# Side-chain replacements in a nanobody against a PTS EIIB type-2 domain-containing protein

The target is a PTS EIIB type-2 domain-containing protein.

Target sequence: MRVLVSCANGSGTSLMMMRTAQKALEGLGFEITNIHHCSISEGKNTARNYDVVYTPTTFTDMFKDAAARGVEVIGIKNPMSAKEIAEATEKSSLPERFLNK

Starting nanobody sequence: EVQVVESGGGLVQPGGSLRLSCAASGFTVPFSELQIGWYRQAPGNQHERVAIIFKYGGAYYPDSVKGRFTISRDNAKNTGYLQMNSLKSEDTAVYYCATDYLDDYNGFYEYWGQGTQVTVSS

Co-folded model of the target and the binder:
């Protein structure tokens, strides 16, 4: 599973959310083949190359074109909460797509 | 101390059924907070996940066992289960239960049992 984490400036918050998402996804049993963190500007241009994008809830609309191409876009309120990221992932299409194989 | 113990393995004919149990004890959190997975390993192979059940009941299976295997849990008994139906010789392996707990403070805790042998042979 290819994972993008995208926040406003691509700095400390996106790195923290990326590490938190990695722990949550590994704990749920996903195999991560690529994980990257970036700014919203970079994320908009590259999201189509990923299976899922984690981003603050305020930015989910920036990824609507990627979502139309089948990329799962998941909005997160607390980037430090592995539990929030895990629960949001459980409710997405990702378990059916990647844990049934 | 944490203990995870599998039981219910044995010898069964092709087409038969077995129910594996996974008893968990010694955790500092309620059993209902755990994710439960079943894995198997045949000689010369890597571990293969055959079922996973999430804390809130979502269950997922690879195509090799989908429709034949059912994972479940009884939180009151601190026990997970794997119902295996329509068994094939290819299902012969040592079966392991793994329990996982994910904590917001970056605690990922995984505990494995010692395994129970399942043999499907005529």
């Amino acid at each position: 599973m290819r994972v993008l984490v995208s926040c406003a400036n691509g700095s400390g918050t996106s790195l923290m959310m990326m590490r938190t998402a990695q722990k949550a996804l590994e704990g749920l049993g996903f195999e991560i083949t690529n994980i990257h963190h970036c700014s919203i500007s970079e994320g908009k241009n590259t999201a189509r190359n990923y299976d899922v994008v984690y981003t603050p809830t305020t930015f989910t609309d920036m990824f609507k074109d990627a979502a139309a191409r089948g990329v799962e876009v998941i909005g997160i309120k607390n980037p430090m909460s592995a539990k929030e990221i895990a629960e949001a992932t459980e409710k997405s299409s990702l378990p059916e797509r990647f844990l049934n194989k | 101390e944490v203990q995870v113990v599998e039981s219910g393995g044995g010898l069964v004919q092709p087409g038969g059924s077995l129910r594996l149990s996974c008893a968990a004890s010694g955790f500092t959190v309620p059993f209902s907070e755990l994710q439960i997975g079943w894995y198997r390993q045949a000689p010369g192979n890597q571990h293969e996940r055959v079922a996973i059940i999430f804390k809130y009941g979502g269950a997922y299976y690879p195509d090799s066992v989908k429709g034949r295997f059912t994972i479940s849990r009884d939180n009151a008994k601190n026990t997970g289960y794997l119902q295996m139906n329509s068994l094939k010789s290819e299902d012969t392996a040592v079966y392991y239960c793994a329990t996982d707990y994910l904590d917001d403070y970056n605690g990922f805790y995984e505990y494995w049992g010692q395994g129970t042998q399942v043999t499907v042979s005529s």

All structures and binding effects described here are computed, not measured.

## 1. p.Phe108Trp

Binder Phe108, in CDR3, rests against target Gly27. Prediction places p.Phe108Trp above the starting design, making it the baseline. Trp108 covers target Lys23, Gly27 and Leu28 and hydrogen-bonds to the Lys23 backbone, while binder Lys66 gains a hydrogen bond to the target Asn100 backbone. Glycine leaves the helix surface exposed, which probably suits a broad ring carrying an NH donor.

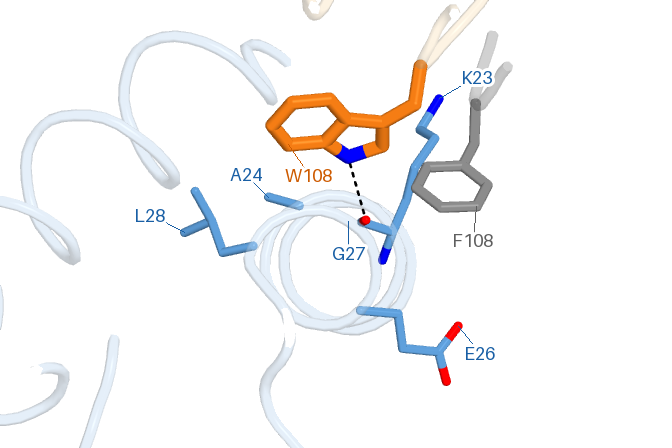
Binder p.Phe108Trp, with the old side chain gray, the new one orange, and target residues including Lys23, Gly27 and Leu28 blue. Only one of the repeated predictions is pictured each time, with dashes for its possible hydrogen bonds; the text counts only contacts that most of the models share.

## 2. p.Phe54Trp + p.Leu102Ile

Binder Phe54, in CDR2, touches target Leu28, Glu90, Pro95 and Leu99, and binder Leu102, in CDR3, touches target Ala82 and Lys83. The double mutant is predicted to perform far worse than the baseline. It cannot be placed reliably on the target. Tryptophan may crowd the site, but neither replacement is isolated.

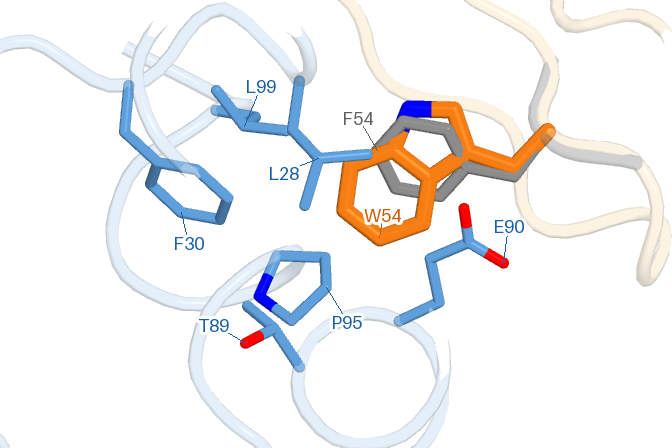
p.Phe54Trp near target Leu28, Glu90, Pro95 and Leu99.

## 3. p.Phe54Arg + p.Asp104His

Binder Phe54 covers a largely nonpolar patch, while binder Asp104, in CDR3, hydrogen-bonds to target Ser81 and the backbone of Ala82 and Lys83. These replacements are expected to render the binder far less potent. No dependable complex emerges. Placing a charge on that patch and removing the aspartate's hydrogen bonds could each be responsible.

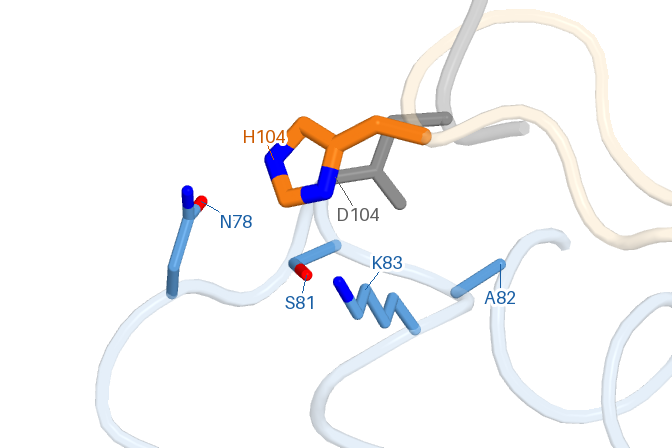
p.Asp104His near target Ser81, Ala82 and Lys83.

## 4. p.Tyr56Thr + p.Asp104Thr

Binder Tyr56, in CDR2, hydrogen-bonds to target Glu87 and lies against Glu87 and Glu90. Binder Asp104 meets the start of the target helix at Ala82. With both changed to threonine, computed affinity falls sharply. The binding geometry is uncertain. Short, neutral threonine plausibly substitutes for neither a ring nor a carboxylate, though the effects cannot be separated.

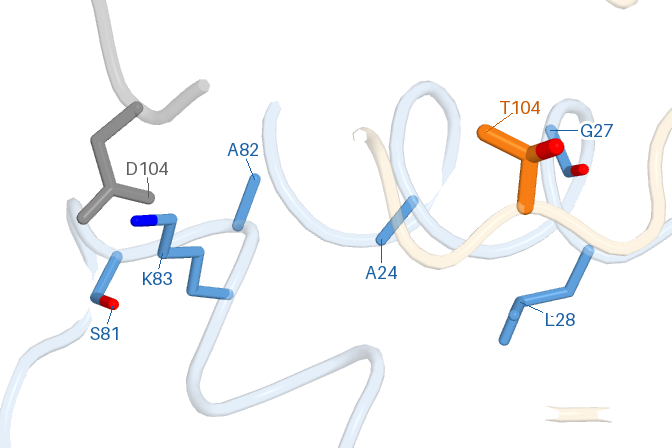
p.Asp104Thr, laid onto the earlier design's pose, near target Ser81, Ala82 and Lys83.

## 5. p.Tyr56Phe

This replacement removes the hydroxyl from binder Tyr56, the hydrogen-bond partner of target Glu87. The predicted verdict is improved binding, and the mutant becomes the baseline. Phe56 lies along target Glu87, Glu90 and Lys91, its backbone hydrogen-bonding to Glu90, and binder Glu33 gains a salt bridge with target Lys83. Without its hydroxyl, the ring may settle better on the aliphatic parts of these charged side chains.

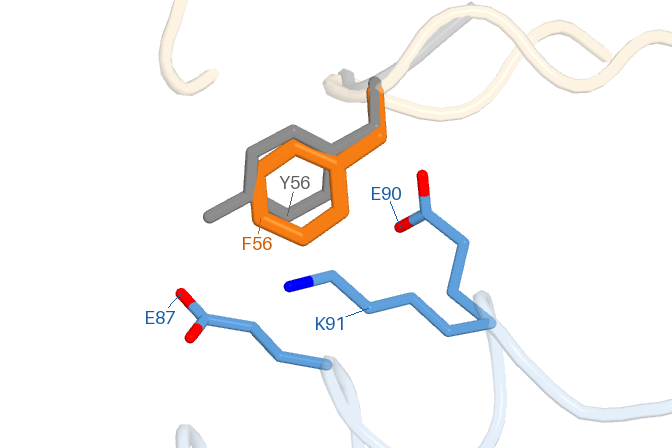
p.Tyr56Phe beside target Glu87, Glu90 and Lys91.

## 6. p.Tyr60Gly

Binder Tyr60, in CDR2, spans target Pro95, Glu96, Leu99 and Asn100. Under p.Tyr60Gly, the modelled interaction is strongly disfavoured. No reliable bound arrangement is found. Glycine removes the entire side chain, suggesting that this packing is an anchor of the interface.

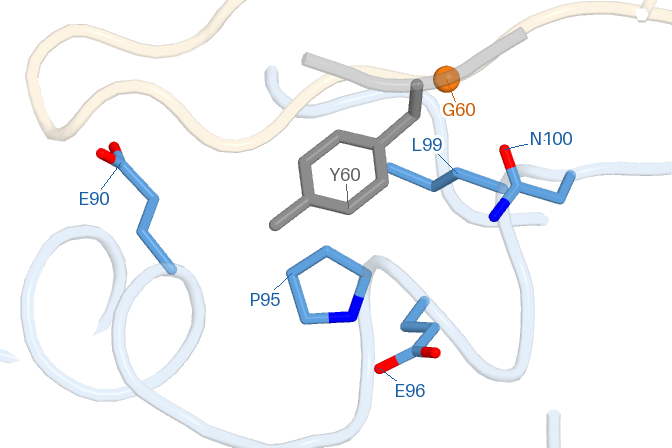
p.Tyr60Gly near target Pro95, Glu96, Leu99 and Asn100.

## 7. p.Phe54Gly

The ring of binder Phe54 sits among target Leu28, Glu90, Pro95 and Leu99. Prediction puts p.Phe54Gly far below the baseline. The binder's position on the target is unresolved. Lost nonpolar contact is the likely cause, perhaps compounded by a more flexible CDR2.

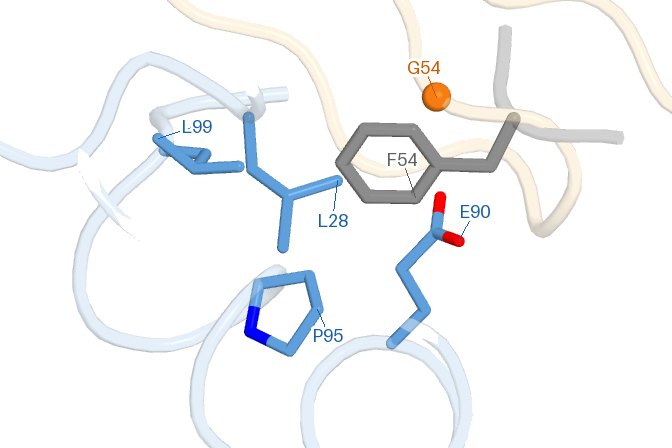
p.Phe54Gly near target Leu28, Glu90, Pro95 and Leu99.

## 8. p.Phe54Leu + p.Asp100Ser

Binder Phe54 occupies the patch around target Pro95, whereas binder Asp100, in CDR3, has no stable target contact. The mutant is predicted to outperform the baseline, and both replacements are carried forward. Leu54 touches only target Glu90 and Pro95, and Ser100 also lacks a stable partner, so the contacts do not explain the gain. Leucine may fit more easily, or serine may act through the shape of CDR3.

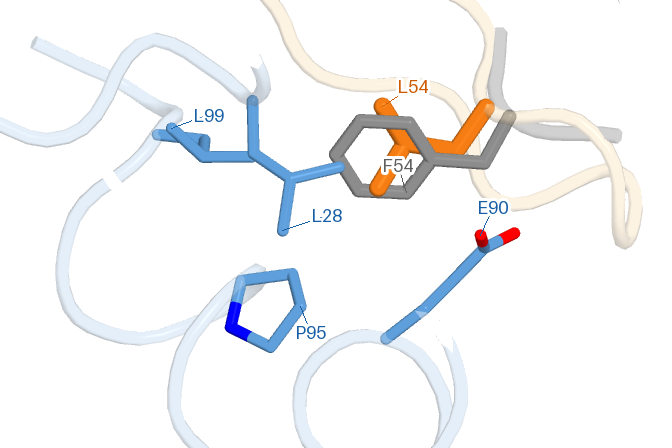
p.Phe54Leu near target Leu28, Glu90, Pro95 and Leu99.

## 9. p.Phe56Leu

Binder Phe56 lies along target Glu87, Glu90 and Lys91. Leucine is expected to leave the binder about equally potent, so the baseline keeps Phe56. Leu56 loses target Glu87 but retains the other packing and its backbone hydrogen bond to Glu90, while binder Asp104 gains packing against target Lys83. Nonpolar bulk seems to matter more here than aromaticity.

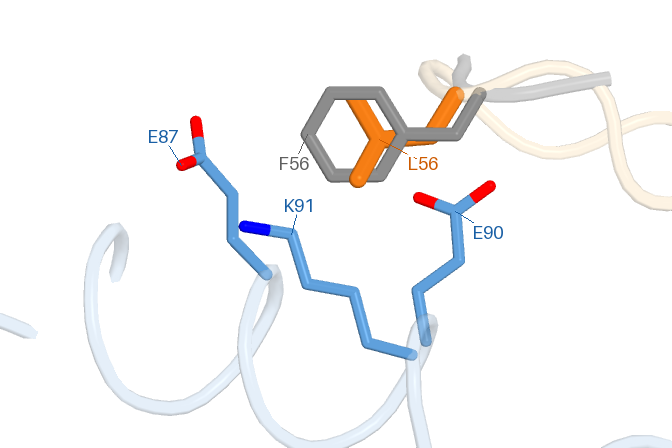
p.Phe56Leu beside target Glu87, Glu90 and Lys91.

## 10. p.Lys55Ile

Binder Lys55, in CDR2, lies against target Glu87 and forms a salt bridge with it, but also sits near the like-charged target Lys83. With isoleucine introduced, computed affinity falls. Ile55 keeps only a backbone hydrogen bond to target Glu90. Binder Asp104 gains packing on target Lys83, but binder Glu33 loses its salt bridge there. The lysine's attraction apparently outweighs the nearby repulsion.

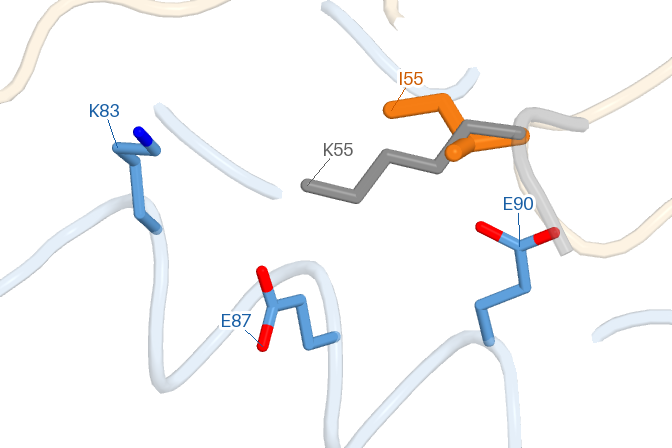
p.Lys55Ile near target Lys83, Glu87 and Glu90.

## 11. p.Tyr60Val

Binder Tyr60 reaches from target Pro95 and Glu96 to Leu99 and Asn100. The predicted verdict on valine is greatly worsened binding. Val60 touches only the latter pair. Binder Gln35 also loses contact with target Leu28, and binder Phe56 its backbone bond to target Glu90. Valine is probably too short to span the site.

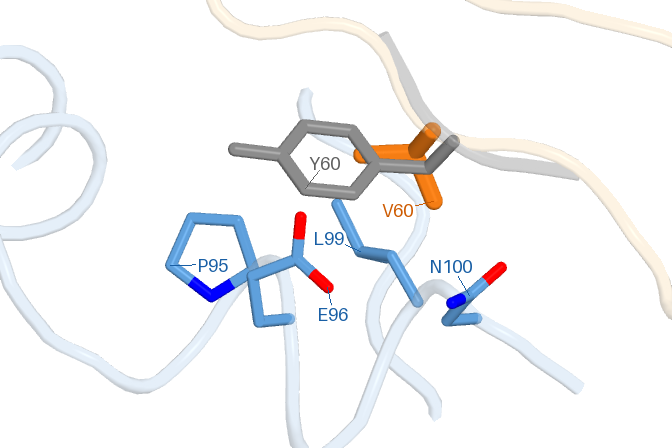
p.Tyr60Val near target Pro95, Glu96, Leu99 and Asn100.

## 12. p.Leu54Tyr + p.Gly58Ala

Binder Leu54 contacts target Glu90 and Pro95, and binder Gly58, in CDR2, only grazes that glutamate. With both replaced, the modelled interaction is disfavoured. Tyr54 adds packing on target Leu28 and a hydrogen bond to its backbone, while Ala58 makes no lasting contact. Some contacts form elsewhere, but binder Glu33, Gln35 and Phe56 each give one up. Added bulk at either position may shift the binder.

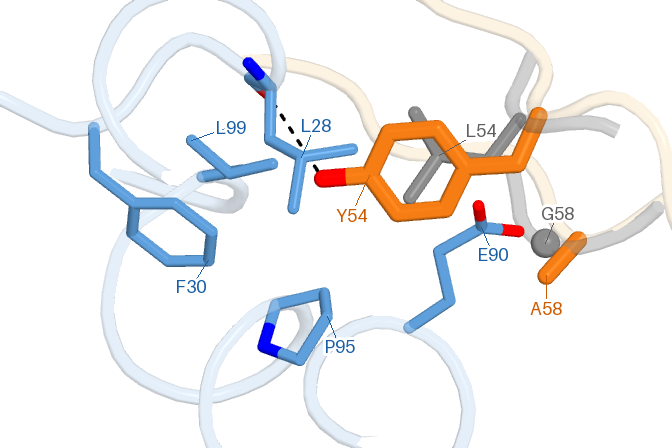
p.Leu54Tyr + p.Gly58Ala near target Leu28, Glu90 and Pro95.

## 13. p.Asp104Phe + p.Trp108Tyr

Binder Asp104 hydrogen-bonds to target Ser81, Ala82 and Lys83, and binder Trp108 covers target Lys23, Gly27 and Leu28. Prediction ranks the double mutant far below the baseline. Phe104 leans on target Met80 and Ser81, and Tyr108 on target Gly27 alone. Both positions lose their hydrogen bonds, which the new packing presumably cannot offset.

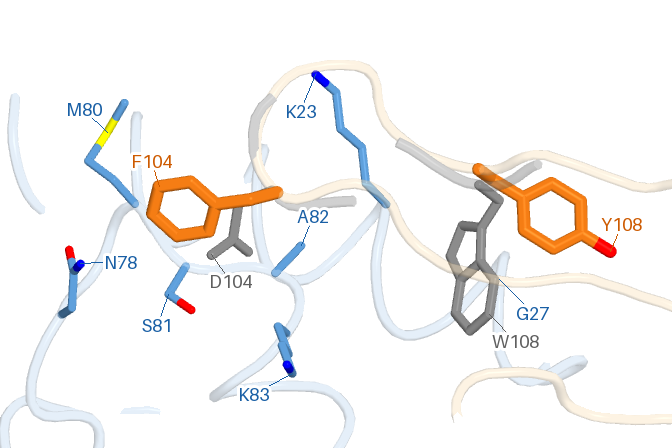
p.Asp104Phe + p.Trp108Tyr near target Lys23, Gly27, Met80 and Ser81.

## 14. p.Leu102His

Binder Leu102 touches target Ala24, Ala82 and Lys83. The histidine mutant is predicted to perform on par with the baseline, which keeps leucine. His102 additionally reaches target Gly27, Leu28 and Ala86 and hydrogen-bonds to the Ala24 backbone. However, binder Gln35 and Trp108 lose their hydrogen bonds to the backbone at target Gly27 and Lys23, so gains and losses may cancel.

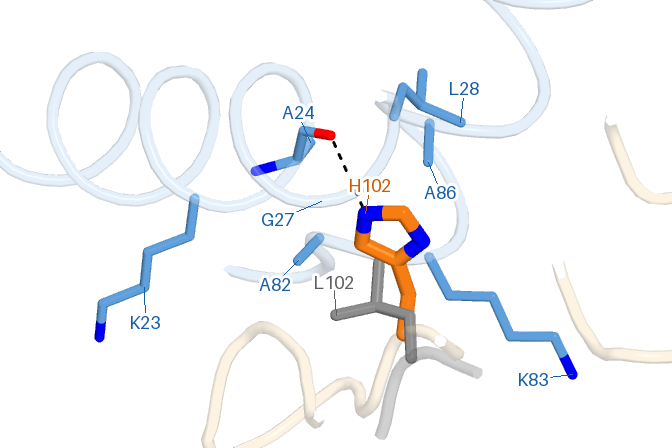
p.Leu102His among target Ala24, Gly27, Leu28, Ala82 and Ala86.

## 15. p.Tyr60Asn

Binder Tyr60 lies over target Pro95, Glu96, Leu99 and Asn100. Asparagine is expected to make the binder far less potent. Asn60 retains only target Pro95 and Leu99. A small polar amide is probably a poor substitute for the ring on this partly nonpolar surface.

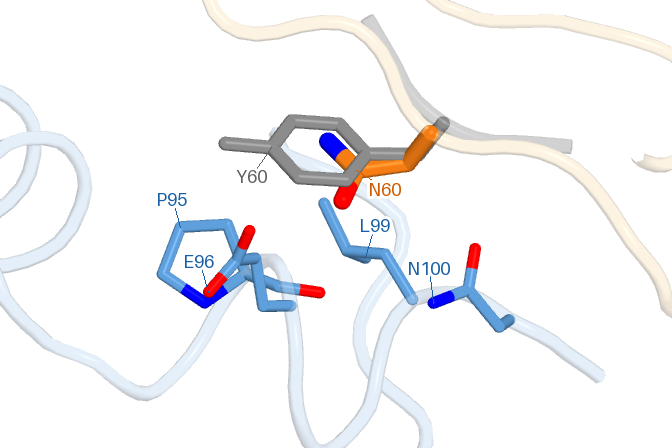
p.Tyr60Asn near target Pro95, Glu96, Leu99 and Asn100.

## 16. p.Trp108Tyr

Binder Trp108 hydrogen-bonds to the target Lys23 backbone and covers Lys23, Gly27 and Leu28. With tyrosine introduced, computed affinity falls. Tyr108 touches only target Gly27, as phenylalanine does, although binder Leu54 gains contact with target Leu28. The indole's reach and NH donor appear to matter. The milder loss than in mutant 13 suggests that p.Asp104Phe adds its own penalty there.

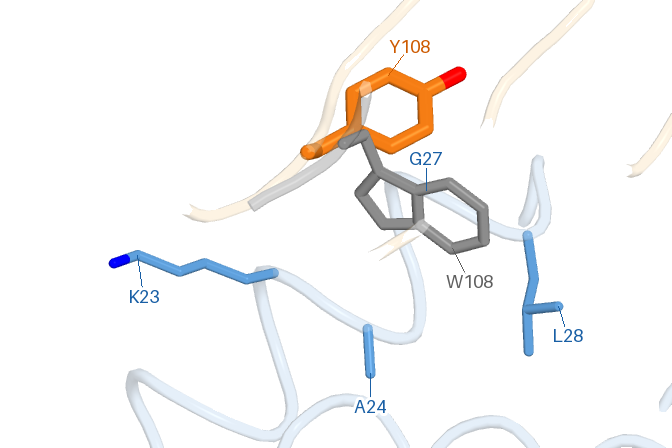
p.Trp108Tyr beside target Lys23, Gly27 and Leu28.

## 17. p.Leu54Pro + p.Asp104Phe

Binder Leu54 touches target Glu90 and Pro95, and binder Asp104 engages target Ser81 through Lys83. The predicted verdict on the pair is much weaker binding. Pro54 keeps only target Glu90, Phe104 has no persistent contact, and binder Lys55 stops packing against target Glu87. Proline may distort CDR2 while phenylalanine removes a polar anchor, but their shares are unknown.

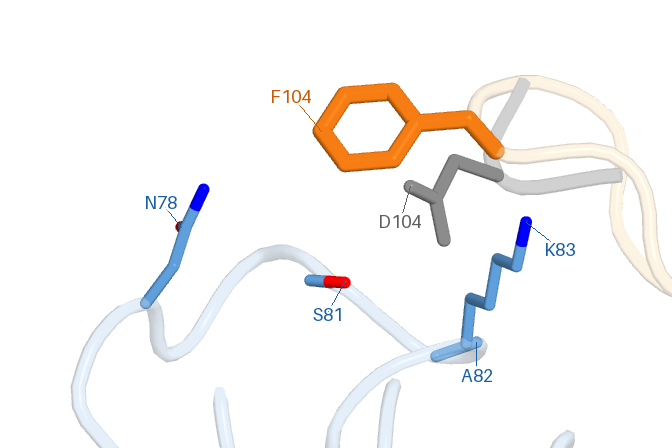
p.Asp104Phe near target Ser81, Ala82 and Lys83.

## 18. p.Tyr60Trp

Binder Tyr60 contacts target Pro95, Glu96, Leu99 and Asn100. Under p.Tyr60Trp, the modelled interaction is strongly disfavoured. Trp60 reaches the same residues, but binder Leu54 loses target Pro95. The larger ring may displace its neighbour, although the contacts hardly explain so large a loss.

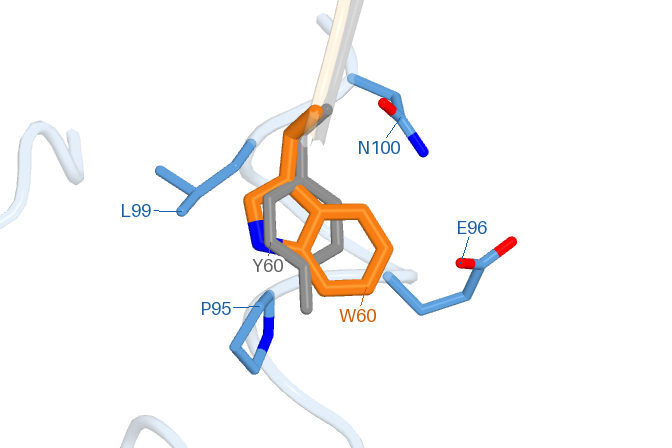
p.Tyr60Trp near target Pro95, Glu96, Leu99 and Asn100.

## 19. p.Leu54Arg + p.Phe56His

Binder Leu54 and Phe56 together cover target Glu87, Glu90, Lys91 and Pro95. Prediction places this mutant far below the baseline. Arg54 forms a salt bridge with target Glu90 and a hydrogen bond to the Leu28 backbone, but His56 holds no stable contact, and binder Glu33 loses its bridge to target Lys83. The new polar bonds apparently fail to repay the lost packing, though neither replacement is tested alone.

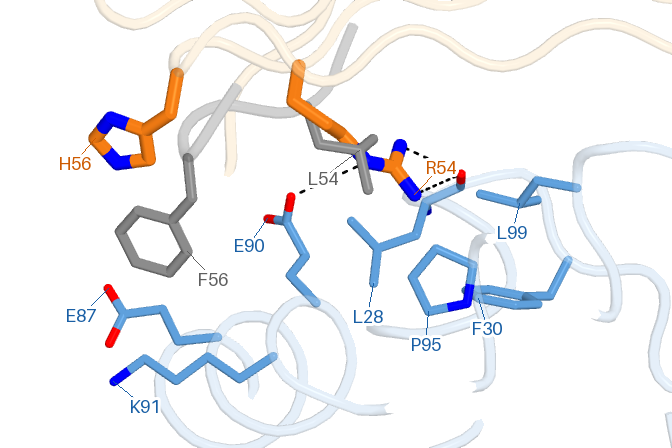
p.Leu54Arg + p.Phe56His near target Leu28, Glu87, Glu90, Lys91 and Pro95.

## Best design and target preferences

The best design is mutant 8, carrying p.Phe54Leu + p.Tyr56Phe + p.Asp100Ser + p.Phe108Trp. It is predicted to bind far better than the start, with a confidently modelled interface.

Final sequence: EVQVVESGGGLVQPGGSLRLSCAASGFTVPFSELQIGWYRQAPGNQHERVAIILKFGGAYYPDSVKGRFTISRDNAKNTGYLQMNSLKSEDTAVYYCATSYLDDYNGWYEYWGQGTQVTVSS

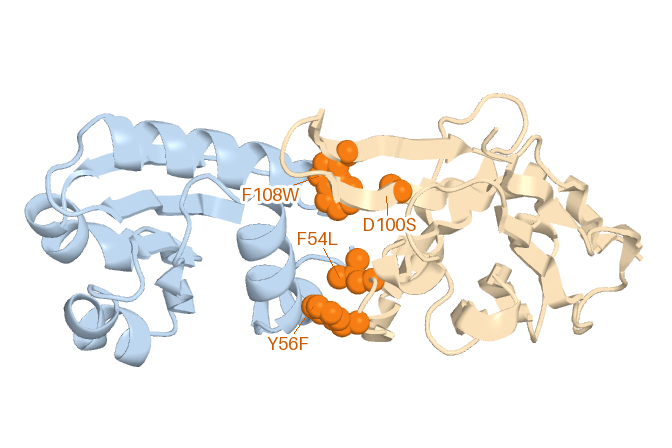
The final complex, with the target pale blue, the binder pale orange and side chains that differ from the start as orange spheres.

In binder CDR2, the predictions favour tyrosine at position 60, spanning target Pro95, Glu96, Leu99 and Asn100. They favour a medium-sized nonpolar residue such as leucine at 54, against target Glu90 and Pro95, and phenylalanine or leucine at 56, against target Glu90 and Lys91. Between them, Lys55 pairs with target Glu87.

In CDR3, they favour Trp108 over target Gly27, bonded to the Lys23 backbone. Asp104 appears to suit the exposed backbone NH groups of target Ala82 and Lys83, although it is replaced only in double mutants. Position 102 accepts leucine or histidine. Binder Glu33, Gln35, Arg49 and Tyr61 supply further polar contacts whose importance is untested.

The predictions disfavour shrinking or enlarging binder Tyr60, glycine at 54, isoleucine at 55 and smaller rings at 108. Extra hydrogen bonds bring no predicted gain in mutants that also disturb existing contacts.